# Notebook: a nanobody against an XRE family regulator

## The surface and the loops that meet it

The surface under study belongs to an XRE family transcriptional regulator from Limnoglobus roseus, possibly one domain of it; proteins of this family typically bind DNA through a helix-turn-helix. The binder is a nanobody. Every structure here is a computed model, and whether a mutation helps, hurts or changes nothing is likewise a computed verdict, not a laboratory measurement.

Target sequence: MAAEQFRVTFADKLTALRVESGLTPQQLADKTGVPLATIRRLEAGKNKRSPSWGLVVRLAAGVGVPCRVFSVCWEQEEQAGETR

Starting binder sequence: QVKLQESGGGLVQPGGSLRLSCASSVPVKLFPLSGWYRQAPGKQRELVAGIRFNGRTHYADSVKGRFTISRDDAKNTVFLQMNSLTTEDTAVYYCNAVSLYNGEETDYWGQGTQVTVSS

Predicted complex (target, then binder):
């Protein structure tokens, strides 16, 4: 099992930013081109791995923030030598 | 200004129960994370229990099965039900909440409430 630490996660930030933007999960999906099922899975917070950089870029653009806003998740899941 | 106020602490015998409350000056549904930490004399503060705004809960191993965290959005209150207390649970219990705005985190802490488990 992935360690479950009690801290703000990517899932928490995605949900909060989407709600701040006034968007339903479907509206975020439409805006970003990310499938609704993917957004629901990400917000459920059950993923063992951080999302890809490309996915983060699309989601960040959809909620109107720089990608670095999601950086707390990368500090624990950063993949060696891979950036995109 | 966000204010958190704990209540419900006190002296209790081993095997007894207490219910802690953390009242928030703002809706508790605004906090991605809310929870309880405790600090015993000479020890570092540790997470006891937490609840996310989606309802998922987290517990320290030492309290699993004995403590239950819950949230009442209508009352703007987070609760910690503590059952089967032992002397090892003696500590100051602090309410904590984390807010997010534009992805930036802010921590809020209550003043703490003493829980003492003694014969």
């Amino acid at each position: 099992m992935a360690a479950e630490q009690f801290r703000v996660t990517f899932a928490d930030k995605l949900t909060a930013l989407r709600v701040e933007s006034g968007l339903t999960p479907q509206q975020l999906a439409d805006k970003t081109g990310v499938p609704l099922a993917t957004i629901r899975r990400l917000e459920a917070g059950k993923n063992k791995r951080s999302p890809s950089w490309g996915l983060v870029v699309r989601l960040a653009a959809g909620v109107g923030v720089p990608c670095r806003v999601f950086s707390v998740c990368w500090e624990q899941e950063e993949q060696a030598g891979e950036t995109r | 200004q966000v204010k958190l106020q704990e209540s419900g602490g006190g002296l209790v015998q081993p095997g007894g129960s207490l219910r802690l409350s953390c009242a928030s000056s703002v809706p508790v549904k605004l906090f991605p994370l809310s929870g309880w930490y405790r600090q015993a004399p000479g020890k570092q503060r540790e997470l006891v229990a937490g609840i996310r705004f989606n309802g998922r809960t987290h517990y320290a191993d030492s309290v699993k099965g004995r403590f239950t965290i819950s949230r009442d959005d209508a009352k703007n209150t987070v609760f910690l039900q503590m059952n089967s207390l032992t002397t090892e649970d003696t500590a100051v219990y602090y309410c904590n909440a984390v807010s997010l705005y534009n992805g930036e985190e802010t921590d809020y802490w209550g003043q703490g409430t003493q829980v003492t488990v003694s014969s």

Both chains are numbered sequentially, so binder positions do not follow an antibody numbering scheme.

The binder covers a target loop, Q5 to T9, and the helix after it, where D12, K13, T15, A16, L17, V19 and E20 lie. Further out are E43, A44, G45, V65 and V69. The patch is mixed: greasy at F6, V8, A16 and L17, charged at R7, D12, K13 and E20. In the starting model, binder L33 in CDR1 meets the loop, R52 in CDR2 pairs with D12, and L100 in CDR3 lies along the helix.

## CDR1 at the loop

The first mutant combines L to I at position 33 with L to F at position 100. L33 sits against target F6, R7 and V8; L100 rests on V8, K13 and A16. Carrying both mutations, the binder is predicted to attach with about equal firmness, so the working design stays as it is. I33 keeps all its neighbors, while F100 trades V8 and A16 for L17 and V69. Both changes swap one greasy side chain for another, which probably explains the small effect, though the pair cannot be separated.

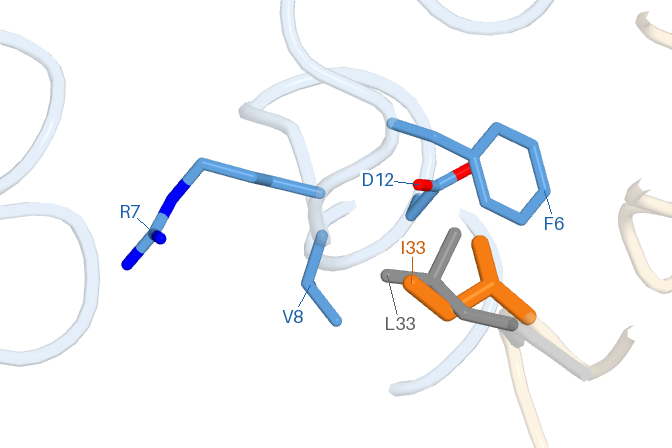
Close-up of L33I, with the old side chain gray, the new one orange and target residues F6, R7, V8 and D12 blue. The close-ups each come from a single predicted structure, whose polar contacts are dashed; a bond that most other predictions lack is treated as absent in the text.

Next comes L to R at position 30, also in CDR1, where the leucine has no lasting contact with the target. L30R vs. the working design: about equivalent, by prediction. It is not carried forward. The arginine finds no lasting partner either, so the added charge probably has little to act on.

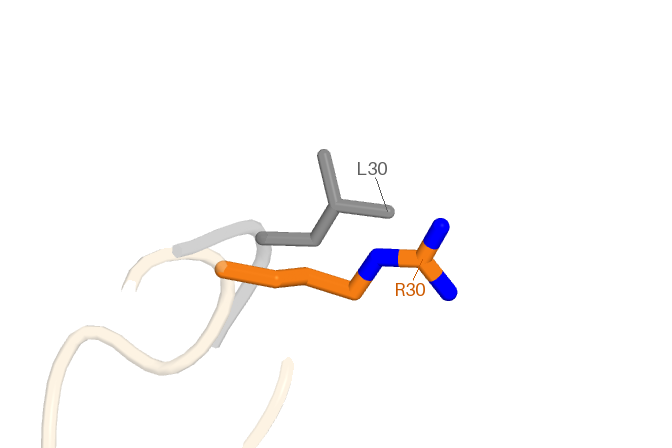
Close-up of L30R; no target residue is close enough to be drawn.

The next mutant has P to A at position 32. The proline lies against target D12. With A32 in place, binding is predicted to be stronger than for the working design, and A32 is carried forward. The alanine makes no lasting contact of its own, so the contacts do not explain the gain.

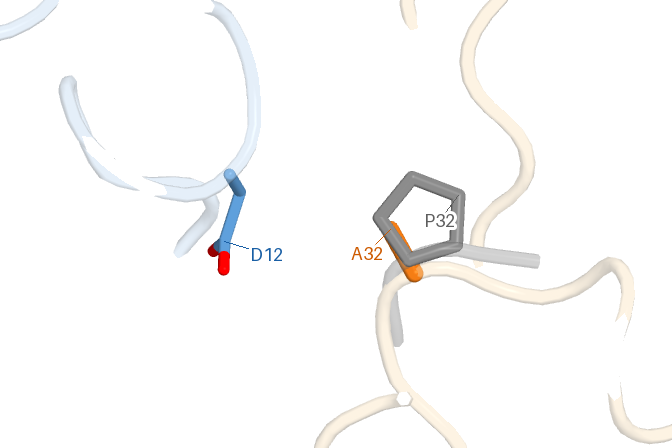
Close-up of P32A, with target residue D12 drawn.

Position 33 returns alone, L to F, still facing F6, R7 and V8. The thing to know about L33F is that it is predicted to weaken the interaction with the target greatly. The working design stands. F33 keeps only F6, and the whole binder shifts on the surface. The larger aromatic ring probably does not fit where leucine did.

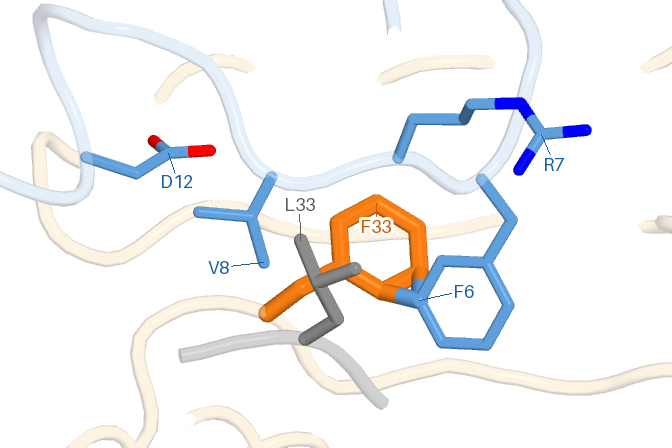
Close-up of L33F, with target residues F6, R7, V8 and D12 drawn.

Now L to V at the same position, replacing the same three contacts. The binder bearing V33 is predicted to stick to the target worse than the working design, and is set aside. V33 reaches F6 but not R7 or V8. Elsewhere R52 gains F6 and V98 gains V8, while L100 loses D12. The shorter side chain likely leaves part of the loop uncovered.

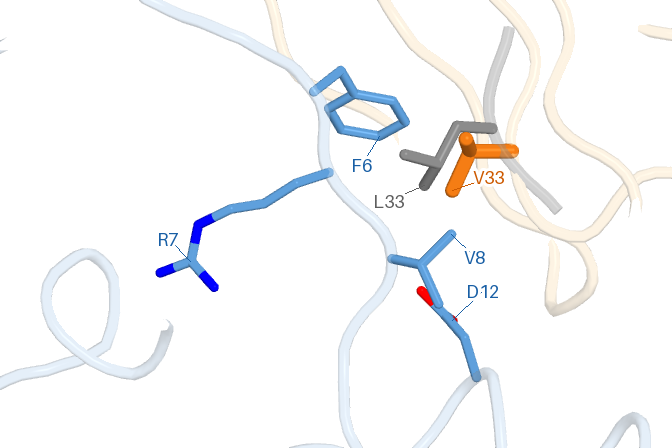
Close-up of L33V, with target residues F6, R7, V8 and D12 drawn.

## From CDR3 to the outer edge of CDR2

In CDR3, L to K at position 100 replaces a leucine that lies on V8, D12, K13 and A16. Carrying L100K, the binder is expected to attach far less firmly, and the mutation is dropped. K100 keeps only A16, the binder shifts, and the backbone hydrogen bonds from N102 to E20 and G103 to K13 disappear. F53 gains A16 and V19, and Y101 gains a hydrogen bond to E20. A positive charge near K13 is a likely source of trouble.

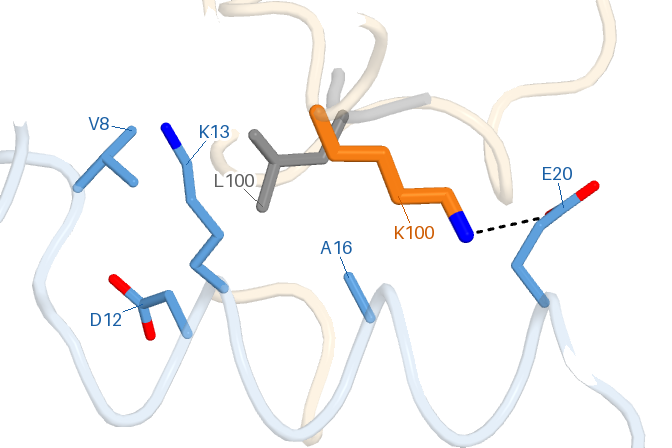
Close-up of L100K, with target residues V8, D12, K13, A16 and E20 drawn.

Two residues along, N to H at position 102 alters a residue whose backbone hydrogen-bonds to E20. N102H vs. the working design: about equivalent, by prediction, so N102 stays. The backbone bond survives, and H102 adds a second hydrogen bond to E20. That extra bond, near the end of the loop's contact with the helix, seems to bring little net benefit.

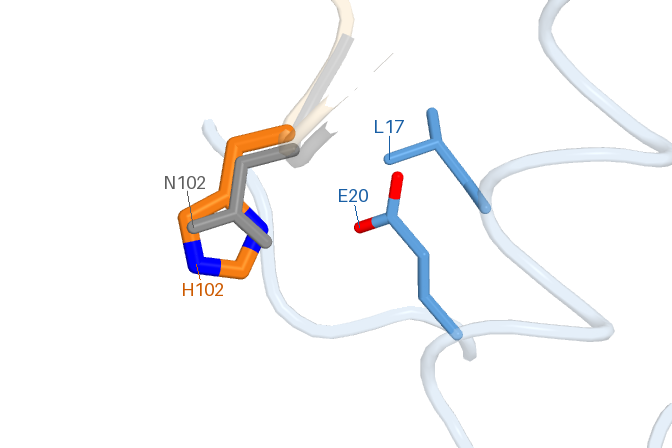
Close-up of N102H, with target residues L17 and E20 drawn.

Back in CDR1, S to V at position 34 replaces a serine that only grazes F6. With V34 in place, binding is predicted to be about the same as for the working design, which is kept. The valine grazes F6 just as lightly, so the greasier side chain probably gains no useful new surface.

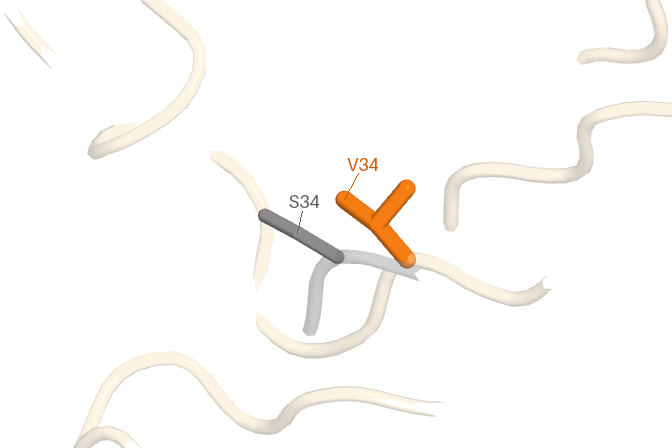
Close-up of S34V; no target residue is close enough to be drawn.

At the edge of CDR2, R to Y at position 56 removes an arginine that lightly brushes G45 and K46. The thing to know about R56Y is that it is predicted to weaken the interaction with the target. R56 remains. Y56 has no lasting contact, although R52 gains F6. The lost brush is slight, so the contacts explain the drop only in part.

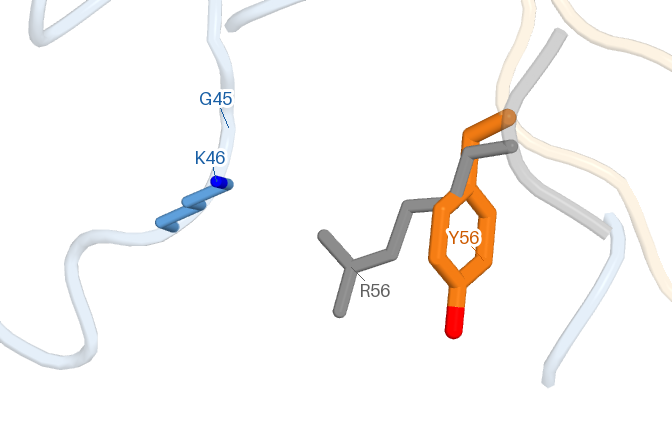
Close-up of R56Y, with target residues G45 and K46 drawn.

Another CDR3 mutant pairs Y to Q at position 101 with G to A at position 103. Y101 lightly meets E20; the backbone of G103 hydrogen-bonds to K13. The binder bearing both mutations is predicted to stick about as well as the working design, which does not change. Q101 still grazes E20, while A103 gives up the backbone bond and rests on K13, L17 and V69. The new greasy contact may offset the lost bond.

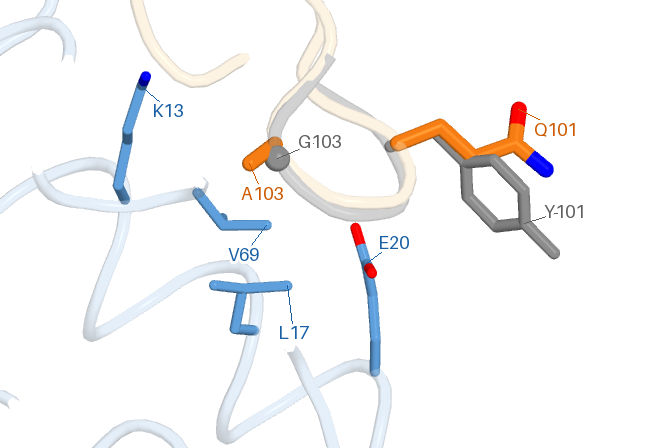
Close-up of G103A and Y101Q, with target residues K13, L17, E20 and V69 drawn.

In CDR2, G to M at position 50 puts a long side chain where glycine only grazes F6. Carrying G50M, the binder is predicted to attach far less firmly, and G50 is retained. M50 does rest on F6, and N54 gains a hydrogen bond to the backbone of E43, but L33 loses R7. The added bulk probably crowds its neighbors more than it helps.

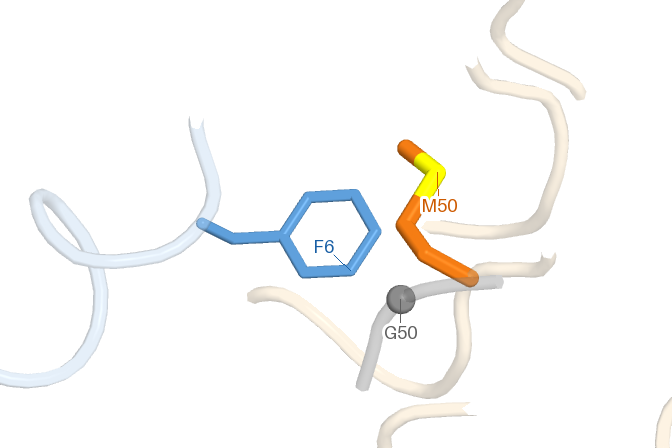
Close-up of G50M, with target residue F6 drawn.

Nearby, N to M at position 54 replaces an asparagine that lightly touches E43 and A44. N54M vs. the working design: about equivalent, by prediction, and N54 is kept. M54 turns to T15 instead. One modest contact appears to replace another.

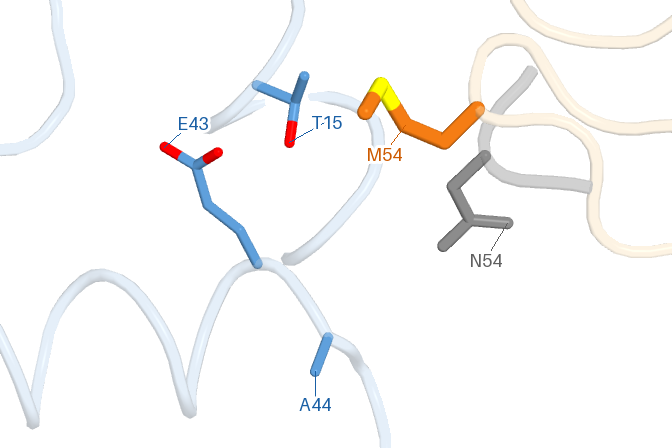
Close-up of N54M, with target residues T15, E43 and A44 drawn.

## CDR3 and CDR2 along the helix

Position 100 is revisited with L to N, in place of the leucine on V8, D12, K13 and A16. With N100 in place, binding is predicted to be weaker than for the working design, so L100 stays. N100 makes contact with K13, including a hydrogen bond, but loses the rest. E105 gains a salt bridge with K13, R52 gains F6 and F53 gains V19. A small polar side chain probably covers the greasy part of this patch poorly.

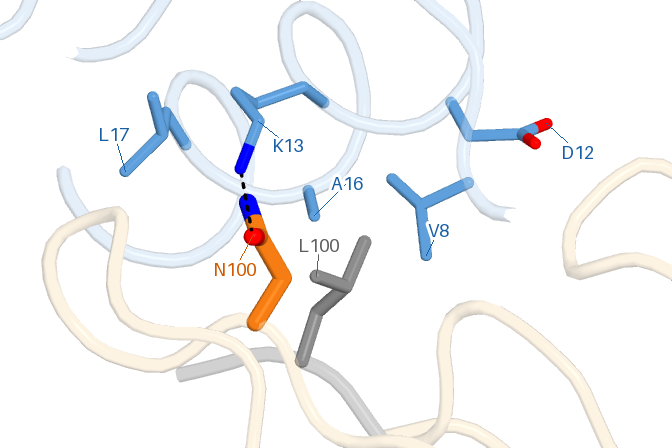
Close-up of L100N, with target residues V8, D12, K13, A16 and L17 drawn.

The next mutant joins Y to P at position 101 with N to I at position 102. Y101 grazes E20, and the backbone of N102 hydrogen-bonds to it. The thing to know about this pair is that it is predicted to weaken the interaction with the target; neither mutation is carried forward. P101 has no lasting contact and I102 only skims V69. L100 also loses D12, while R52 gains F6 and D12 packing and F53 gains V19. Losing the hydrogen bond to E20 may contribute, but the two mutations cannot be told apart.

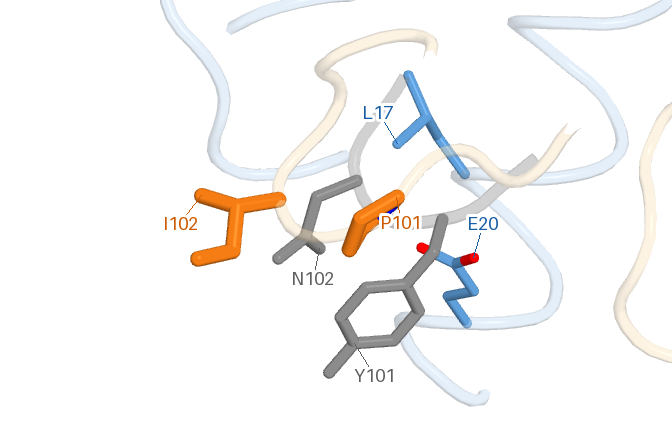
Close-up of N102I and Y101P, with target residues L17 and E20 drawn.

In CDR2, F to I at position 53 replaces a phenylalanine lying on D12 and T15. The binder bearing I53 is predicted to stick to the target far better than the working design, and I53 is carried forward. It keeps both contacts and adds A16; R52 gains F6, and N54 gains a hydrogen bond to the backbone of E43. The gain comes despite losses in CDR3, where L100 leaves V8 and D12 and N102 loses its backbone bond to E20. A compact aliphatic side chain probably suits T15 and A16 better than a ring.

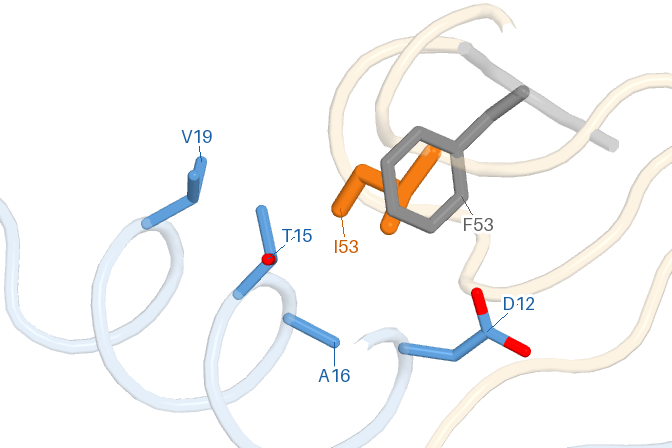
Close-up of F53I, with target residues D12, T15, A16 and V19 drawn.

L to R at position 30 is tried again, now on the updated working design, where L30 lightly meets A16, V19 and E20. Carrying L30R, the binder is predicted to attach with about equal firmness, and L30 stays. R30 touches the same three residues just as lightly. Even with E20 close by, the charge likely adds little.

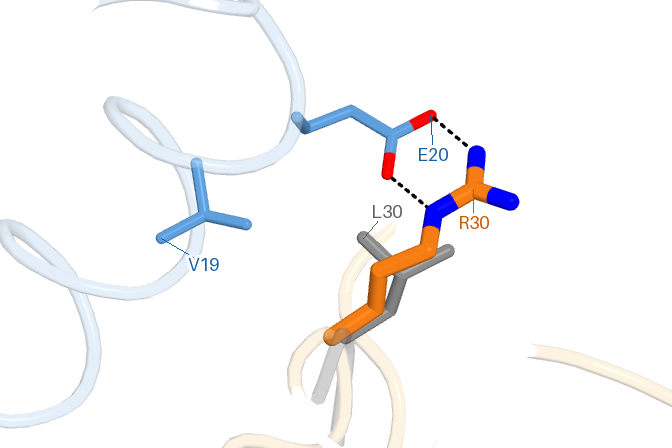
Close-up of L30R, with target residues V19 and E20 drawn.

Position 50 also returns, this time G to K, with the glycine still only grazing F6. G50K vs. the working design: far weaker, by prediction, and G50 is kept. K50 rests on Q5 and hydrogen-bonds to its backbone, and A32 gains V8. In exchange, R52 loses its bond to the Q5 backbone, L33 loses R7 and L47 loses F6. Again, a large side chain probably displaces established contacts.

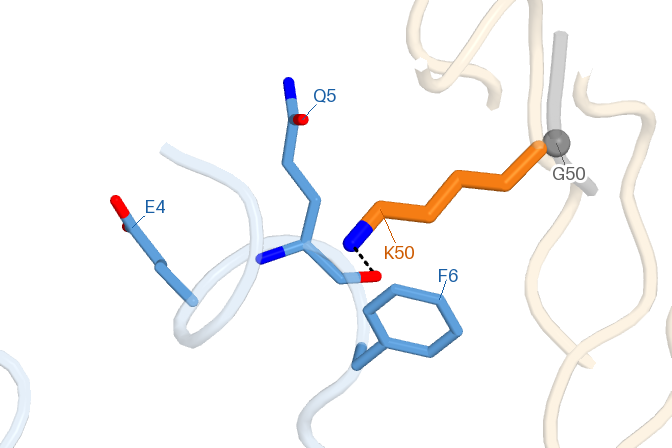
Close-up of G50K, with target residues E4, Q5 and F6 drawn.

A further CDR3 mutant combines L to M at position 100 with Y to F at position 101. L100 now lies on K13, A16 and L17; Y101 has no lasting contact. With both mutations in place, binding is predicted to be stronger than for the working design, and both are carried forward. M100 keeps the same three contacts, F101 grazes E20, and the backbone of N102 regains its hydrogen bond to E20, though I53 loses D12. That regained bond may help, but the credit cannot be divided between the mutations.

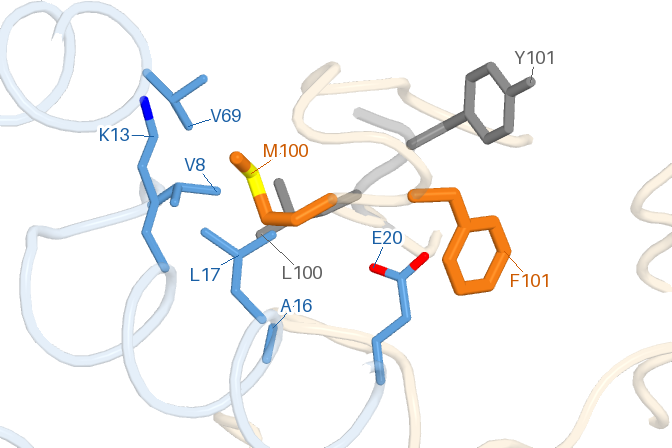
Close-up of L100M and Y101F, with target residues V8, K13, A16, L17, E20 and V69 drawn.

In CDR2, R to Y at position 52 replaces an arginine that pairs with D12 in a salt bridge, hydrogen-bonds to the backbone of Q5 and R7, and lies on F6. The thing to know about R52Y is that it is predicted to weaken the interaction with the target greatly. R52 stays. Y52 keeps a hydrogen bond to the R7 backbone and touches D12, but L33 loses R7 and E105 loses V8. Y37 gains F6 and L47 gains E4. Tyrosine has no positive charge to pair with D12, a likely major cost.

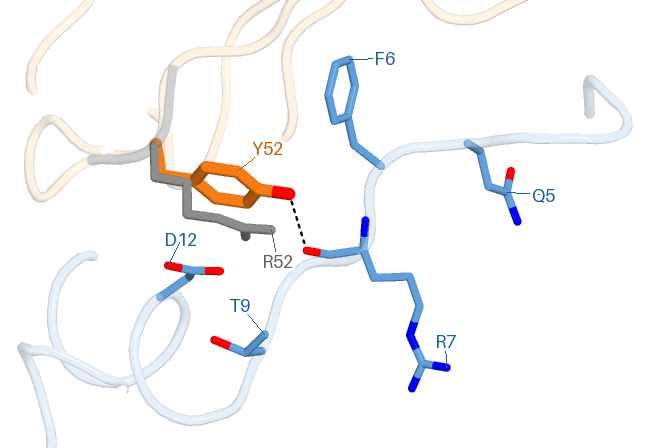
Close-up of R52Y, with target residues Q5, F6, R7, T9 and D12 drawn.

## The working design and what the surface wants

The working design now carries P32A, F53I, L100M and Y101F, and is the best overall, predicted to bind far more strongly than the starting binder.

Final binder sequence: QVKLQESGGGLVQPGGSLRLSCASSVPVKLFALSGWYRQAPGKQRELVAGIRINGRTHYADSVKGRFTISRDDAKNTVFLQMNSLTTEDTAVYYCNAVSMFNGEETDYWGQGTQVTVSS

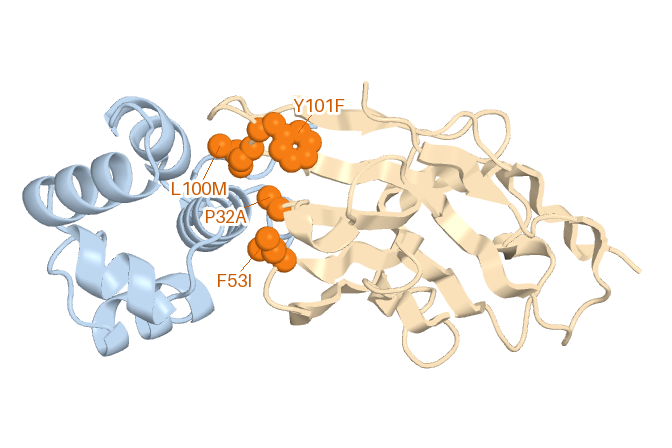
The whole final complex, target pale blue and binder pale orange, with the side chains that differ from the start as orange spheres.

The predictions favor a binder that grips the F6 to V8 loop and the adjoining helix together. Position 52 wants arginine, whose charge answers D12 while its side chain also bonds to the loop backbone. Position 33 wants a branched, greasy side chain of leucine's size: valine falls short and phenylalanine does badly, while isoleucine seems tolerated, though it was tried only alongside L100F.

Position 53 favors compact isoleucine over phenylalanine against T15 and A16. Position 100 wants a greasy side chain beside K13, A16 and L17. Lysine and asparagine both lose there; methionine looks good, but arrived together with Y101F. Position 32 favors alanine over proline, for reasons the contacts leave open.

Glycine is best left at position 50, since both larger replacements are predicted to cost a great deal. Arginine is the better choice at 56, though its role is less clear. Positions 30, 34 and 54 tolerate the changes tried, as does 102 when changed to histidine. The backbone bond from 102 to E20 looks worth keeping, but not essential, since the large gain from I53 came without it. Proline at 101 with isoleucine at 102 is a pair to avoid, with the blame unassigned.